# Antibody side chains against a lysine-rich face of a Sulfurimonas periplasmic protein

A lysine cradled by antibody aspartates was the most distinctive residue at this site on a periplasmic protein from Sulfurimonas. Around it, the largely helical surface mixed further lysines with phenylalanines and methionines. The binder was an antibody Fv, numbered here sequentially along each chain. All structures were predicted, and every verdict on binding was computed from them rather than measured.

Target: MRNIIISALLATALIAVDYSNMSIQELKNHRGGVAPEDKSAFKAAMKAKMQALSPEERKIEKEEMHAFKASILSTTPEKIAEFEAKMKSLTPERKNALKTKMSSLSMEEKFAFKTKMISMTSQELVQRADELIKEKQVQIK

Starting Fv: VH: QVQLQQSGPELVRPGVSVKISCKGSGYFSAGADIHWVKQSHAESLEWIGVIDPDTGKTNYNQKFKDKATMTVDISSSTAYLELARLTSEDSAIYYCARESMILEPFDYWGQGTLVTVSS VL: DIVMTQTPKFLLVSAGDKVTITCKASQSIEEYLTWYQQKPGQSPKLLIYYAYIRYAGVPDRFTGSGYGTDFTFTISTVQAEDLAVYFCQQFYSYPFTFGGGTKVEIK

Modelled complex:
């Protein structure tokens, strides 16, 4: 009779990402894949690693972050025009919800938000705007 | 394809007011804000202020708050700049410019409106 | 108000020369700096934003750099069509402010 070992692989599928133990290079590699609920933890970890650098090392890392931002922001005029056509079709309330959200974001968060919005369909923009409107209404009570 | 078309030149006497228009075509109100800029001479640009074309909300440079009034007609995609009690110091080219939601700097400018105040 | 000090005010150069223009802010504006080109009789045109990002369609000979208070704009090999006034502008905080401009003329 063969011994059957029940695998514990199902119990390991839910390991949360721990950004605080990552090196600065590991954090940089996760930059494009950080889930919305993890952004505060990611930002805190990046800030802590940046503060631990020497002044010269910190300057180099800031220059690399600028290069990363440039690569994200180098979208074509055609893609911007397509996005603006979708924005023009929104109600003023929906447009304002998206603008207000973007103005509340850090610079790094703004770049990620802009990149995502450019790739959205009109329906996705409406859904995102309506989510933001609902979030504001819940906060007001 | 975004274009900002401004009203034509103004020649006026001191003490009167003028109202300059800036009509957008294409994506004028696609989350972009409209700014006004004064050019007194080739090497002097001054920011007057900004207006949200969807809401009419404004923010003025303090230097111009008693001189300039910005408005918008949402239905016609037209922004306006009114300049009050003109003096020779107000003689300039006035530009409207669009602040892109994506880029944030001024990516499109109107052709400019020359205002000449003759004494 | 953030004062933007732009130097030099005037450059007379030959085609093929390197042009260097500097802009200094009275306080840190991080990277919230824009460079515009204004050719004779035209409106300003966006060249560079966030201090170093070229706007789409801007030739590679135009570059920018800087962070904080000290910014540099460069034309690596100036061409006759680059005759213009160049402006920096901060968009860090209201009121937005411009440098005093640099007139570039070609011999």

Each mutant was compared with the template, meaning the best design up to that point.

## 1. VH Gly31Tyr + Met101Phe + Glu104Trp

This mutant was a poorer predicted binder and had no reliable pose. In the template, the VH Gly31 backbone hydrogen-bonded to target Lys99, VH Met101 lay in a hydrophobic patch around target Phe83, and VH Glu104 paired with target Lys110 and Lys114. Losing that acid or crowding the glycine position could have hurt, but the effects were inseparable.

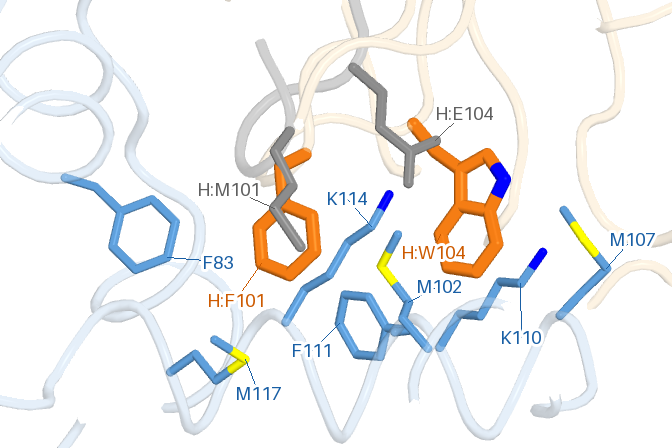
VH Met101Phe + Glu104Trp near target Phe83, Lys110 and Lys114, with old side chains gray, new ones orange and target residues blue. Throughout, dashed lines are the polar contacts of just the one model drawn; a bond that most other predictions lack is treated as absent in the text.

## 2. VH Ser29Tyr + Asp33Glu + VL Tyr52His

The result was a far poorer predicted binder, again without a dependable pose. Previously, the VH Ser29 backbone had bonded to target Lys95, VH Asp33 had formed a salt bridge with target Lys99, and VL Tyr52 had rested on target His66. Glutamate keeps the charge but reaches farther, which may have mattered, as may either accompanying replacement.

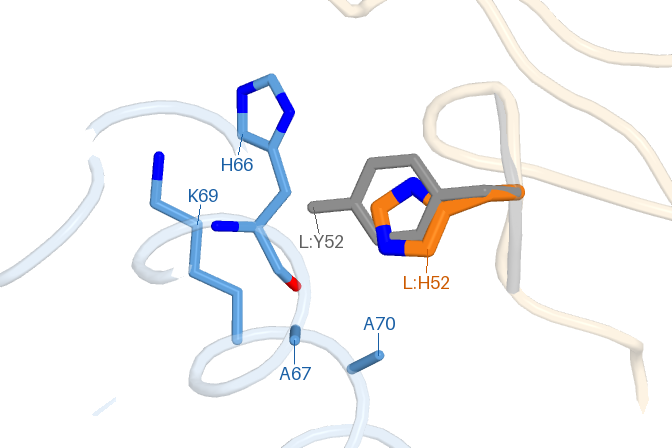
VL Tyr52His overlaid on the template's pose, near target His66 and Lys69.

## 3. VH Ala30Ser + Met101Phe

This pair gave a better predicted binder and became the template. VH Ser30 touched target Glu84 and Lys88, as alanine had. In CDR-H3, VH Phe101 kept methionine's partners: target Phe83, Met87, Leu98, Lys99, Met102 and Met117. A rigid aromatic ring plausibly filled this greasy patch more snugly, though the pair alone could not show that.

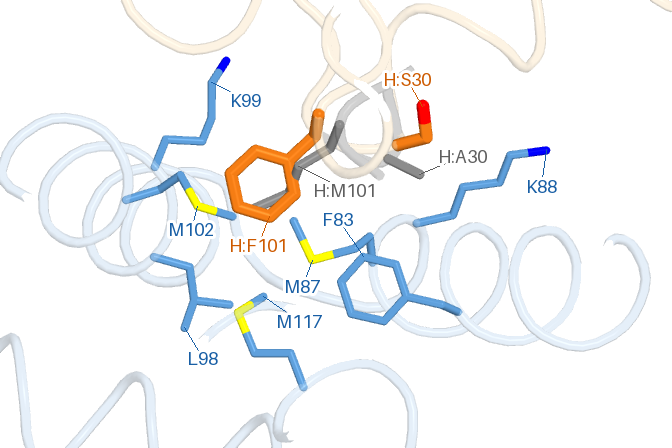
VH Ala30Ser + Met101Phe among target Phe83, Met87, Lys88, Leu98 and Met102.

## 4. VH Gly31Trp + VL Tyr32Leu + Arg54Asn

A far poorer predicted binder emerged, with no trustworthy placement. VL Tyr32 had leaned on target Met107, while VL Arg54 had only grazed target Ser74. As in mutant 1, a large ring replaced VH Gly31, suggesting limited room where that backbone met target Lys99, although neither mutant tested this alone.

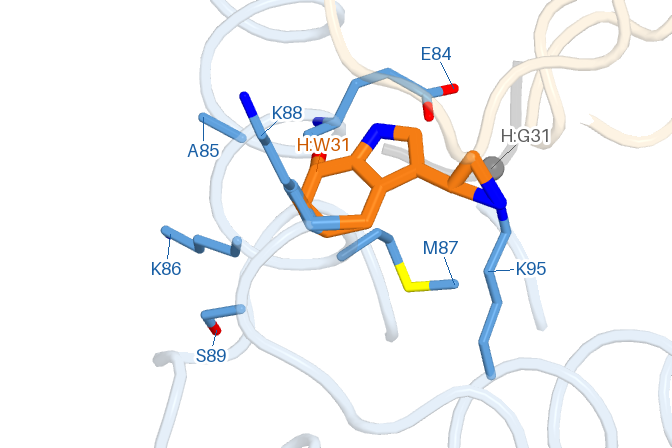
VH Gly31Trp near target Glu84, Met87, Lys88 and Lys95.

## 5. VH Pro105Ala + VL Tyr52Phe + Phe91Tyr

These replacements made a better predicted binder, and all were carried forward. The pose shifted, with VL Phe52 in CDR-L2 lying against target Arg31, Gly32, Phe68 and Met107 instead of His66. Shedding the hydroxyl may have suited that partly hydrophobic niche. VH Glu104 lost its bridge to target Lys114 but kept Lys110. VH 105 and VL 91 made no steady target contact before or after, yet could have influenced loop shape.

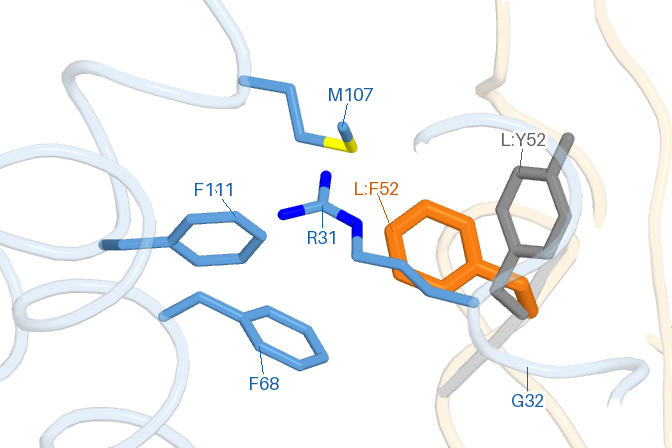
VL Tyr52Phe near target Arg31, Gly32, Phe68 and Met107, with the old binder overlaid on the new pose.

## 6. VH Lys57Glu + VL Phe52Tyr + Tyr91Asn

The mutant was about as good a predicted binder as the template, which stayed. The restored VL Tyr52 returned to target His66 as the pose moved, and VL Ile53 left target Phe68. Neither VH 57 nor VL 91 engaged the target steadily. The hydroxyl thus seemed to influence the pose, but the tie cautioned against crediting Phe52 alone for the previous gain.

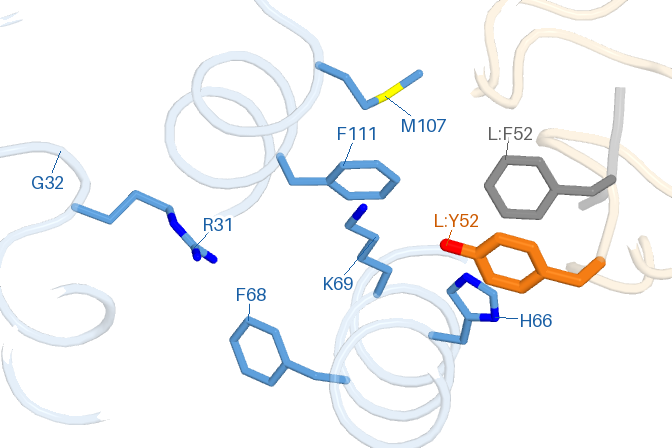
VL Phe52Tyr with target Arg31, His66, Phe68 and Met107.

## 7. VH Phe101Trp + Leu103Pro

This combination was a far poorer predicted binder. VH Trp101 reached target Phe113 and Met117 and made a backbone hydrogen bond to Lys114, but left Lys99. VH Pro103 lost leucine's contact with target Ile80, and VH Ile102 lost both Ile80 and its own backbone bond to Lys114. The larger ring, the constraining proline or both probably displaced the CDR-H3 tip.

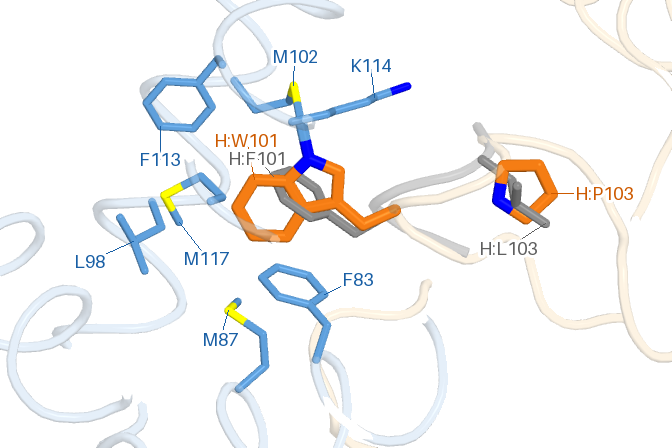
VH Phe101Trp + Leu103Pro near target Phe83, Phe113 and Lys114, with the old binder overlaid on the new pose.

## 8. VH Asp54Ser + VL Phe52Trp

Here too the prediction was for a far poorer binder. VH Asp54 in CDR-H2 had touched target Pro92 and formed a salt bridge with Lys95; neutral serine merely brushed them. VL Trp52 found no steady partner in the shifted pose, perhaps being too bulky for phenylalanine's niche. Either loss could have contributed.

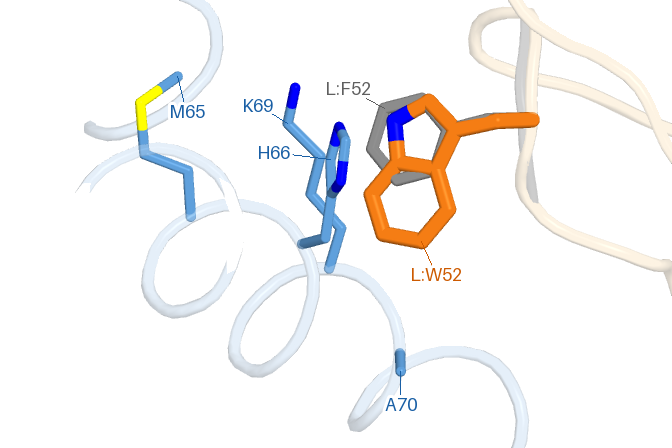
VL Phe52Trp near target His66 and Lys69, with the old binder overlaid on the new pose.

## 9. VH Ser29Gly + Asp54Leu

The template gave way to nothing here, as the mutant was a poorer predicted binder. VH Gly29 kept the backbone bonds to target Lys88 and Lys95 but no longer nestled against Lys88. VH Leu54 touched target Lys95 without offering a countercharge, and the CDR-H3 tip slid off target Ile80. Together with mutant 8, this suggested a preference for an acid at VH 54.

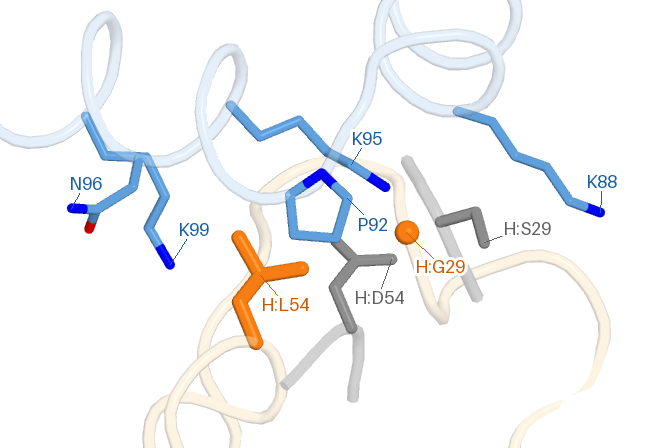
VH Ser29Gly + Asp54Leu beside target Lys88, Pro92 and Lys95.

## 10. VL Ile53Glu

This single replacement produced a poorer predicted binder. VL Ile53 had sat against target Phe68, Ile72 and Phe111, whereas glutamate touched only Ala70 in an altered pose. Burying a carboxylate among nonpolar side chains is costly, which likely explained the retreat despite the target's many lysines.

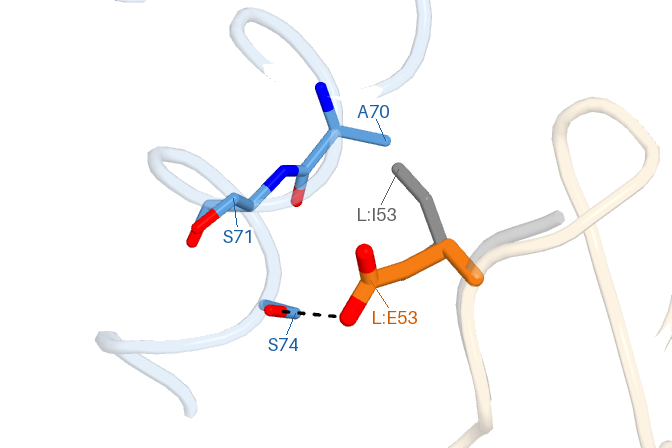
VL Ile53Glu near target Ala70 and Ser74, with the old binder overlaid on the new pose.

## 11. VH Glu104Asp + VL Phe52Tyr

A poorer predicted binder resulted. The shorter VH Asp104 paired with target Lys114, giving up glutamate's contacts with Lys110 and Met102. VL Tyr52 again moved to target His66, also touching Lys69. Since mutant 6 had tolerated that tyrosine, the shortened acid was the likelier cause, though the other replacements differed.

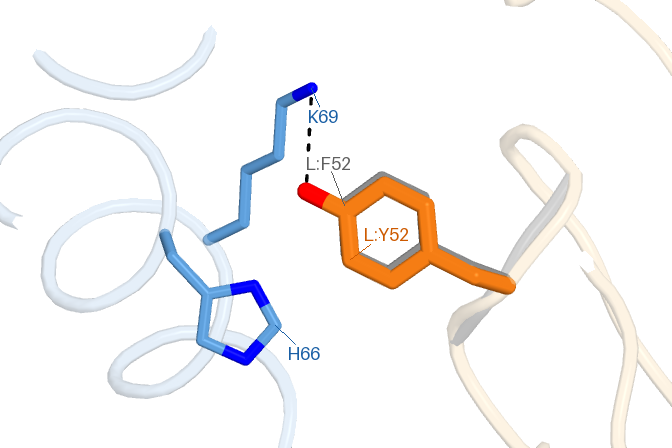
VL Phe52Tyr near target His66 and Lys69, with the old binder overlaid on the new pose.

## 12. VH Ser100Asn + VL Tyr32Val + Phe52Ser

This was a far poorer predicted binder whose pose could not be settled. In the template, VH Ser100 skimmed target Glu84, VL Tyr32 hydrogen-bonded to target Lys110, and VL Phe52 covered target Phe68 and Met107. Removing both VL rings plausibly cost too much contact surface, but no single replacement could be blamed.

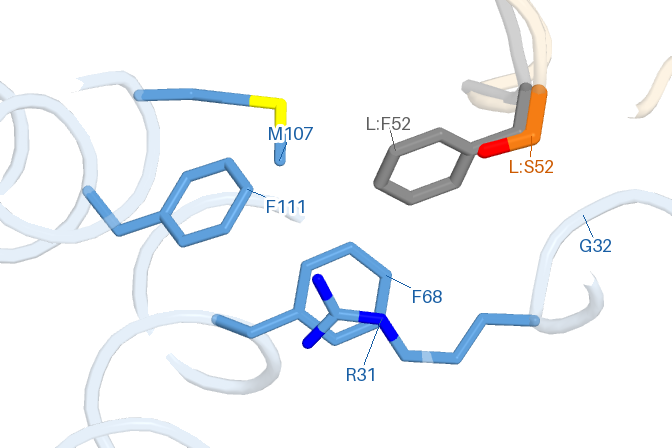
VL Phe52Ser overlaid on the template's pose, near target Arg31, Phe68 and Met107.

## 13. VH Ser30Ala

The reversion left an essentially equivalent predicted binder, so serine was retained. VH Ala30 still touched target Glu84, though no longer Lys88. The hydroxyl apparently added little, pointing to VH Phe101 as the likelier source of the gain in mutant 3.

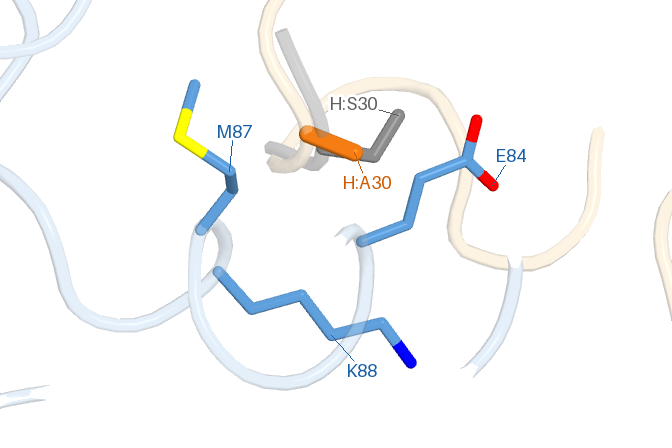
VH Ser30Ala beside target Glu84 and Lys88.

## 14. VL Tyr32Lys

Lysine here made a better predicted binder, which became the template. VL Tyr32 in CDR-L1 had hydrogen-bonded to target Lys110, while VL Lys32 had no steady target partner. The salt bridge from VH Asp52 to target Lys99 also disappeared, as did the contact of VL Tyr50 with target Lys114. The contacts did not explain this improvement.

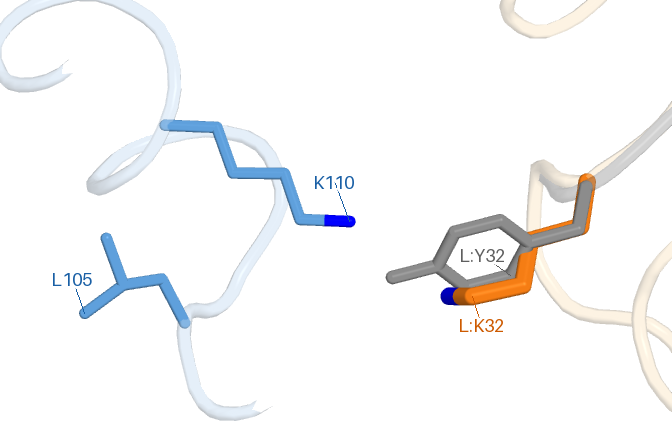
VL Tyr32Lys near target Leu105 and Lys110.

## 15. VH Phe101Trp

On its own, tryptophan gave a poorer predicted binder. VH Phe101 had contacted target Phe83, Leu98, Lys99 and Met102; the indole instead lay against Met87, Lys95 and Lys99. The VH Gly31 backbone also lost its bond to target Lys99. Consistent with mutant 7, the larger ring seemed unable to sit as phenylalanine did.

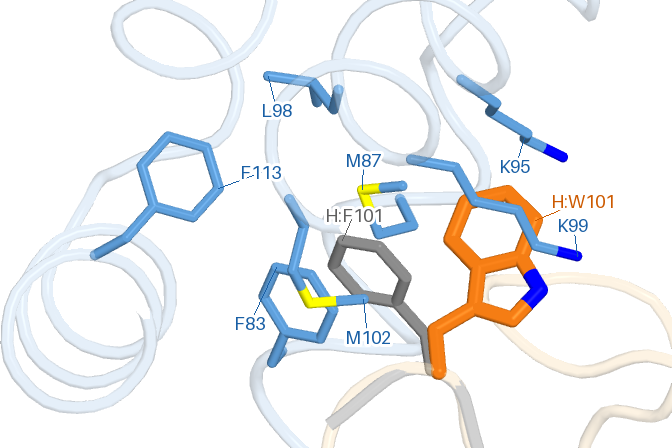
VH Phe101Trp among target Phe83, Met87, Lys95, Leu98 and Lys99.

## 16. VH Tyr27Phe

The mutant was neither a better nor a poorer predicted binder to any clear degree, and was not kept. Both rings only grazed target Lys88, so the hydroxyl at this CDR-H1 position probably had little to do.

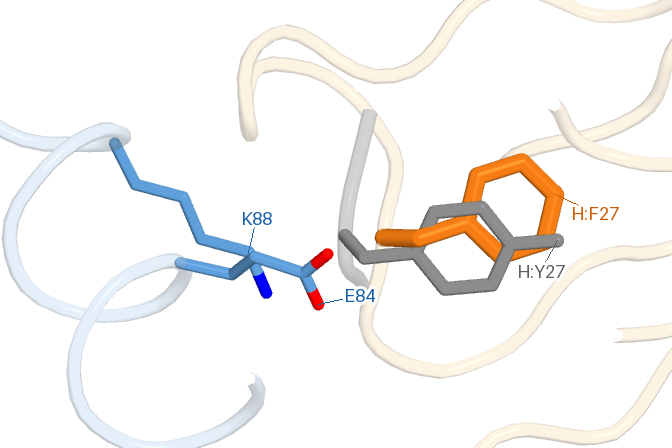
VH Tyr27Phe near target Glu84 and Lys88.

## What the target favored

Mutant 14 was the best overall, a far better predicted binder than the starting Fv, with a confidently modelled interface. It carried VH Ala30Ser + Met101Phe + Pro105Ala and VL Tyr32Lys + Tyr52Phe + Phe91Tyr.

Final Fv: VH: QVQLQQSGPELVRPGVSVKISCKGSGYFSSGADIHWVKQSHAESLEWIGVIDPDTGKTNYNQKFKDKATMTVDISSSTAYLELARLTSEDSAIYYCARESFILEAFDYWGQGTLVTVSS VL: DIVMTQTPKFLLVSAGDKVTITCKASQSIEEKLTWYQQKPGQSPKLLIYYAFIRYAGVPDRFTGSGYGTDFTFTISTVQAEDLAVYFCQQYYSYPFTFGGGTKVEIK

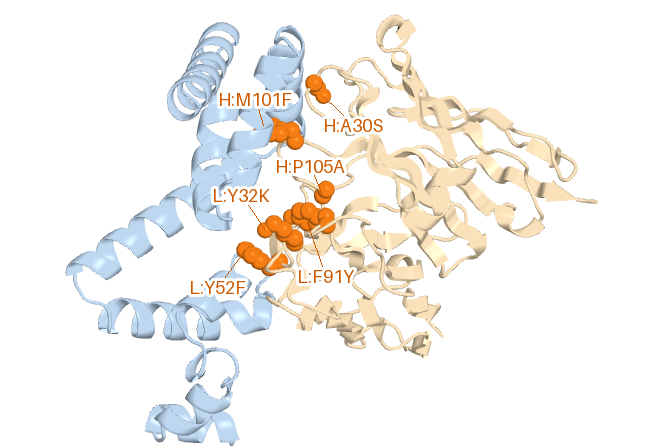
The final complex, with the target pale blue, the binder pale orange and side chains that differ from the start as orange spheres.

The predictions favored hydrophobic side chains of fitting size on two patches. VH Phe101, Ile102 and Leu103 covered target Ile80, Phe83, Leu98, Met102 and Ile118, while VL Tyr50, Phe52 and Ile53 covered target Phe68, Ile72, Met107 and Phe111.

Around these patches, the favored design matched charges: VH Asp33 with target Lys99, VH Asp54 with target Lys95, VH Glu104 with target Lys110, and VH Arg98 with target Glu84. The CDR-H1 backbone added hydrogen bonds to target lysines. Lysine was preferred over tyrosine at VL 32, for reasons that remained unclear.

The clearest things to avoid were tryptophan at VH 101 and an acid at VL 53, each tested alone. On weaker evidence from combined replacements, the predictions also disfavored bulk at VH 31, proline at VH 103, removing or resizing the VH acids that met target lysines, and anything much larger or smaller than phenylalanine at VL 52.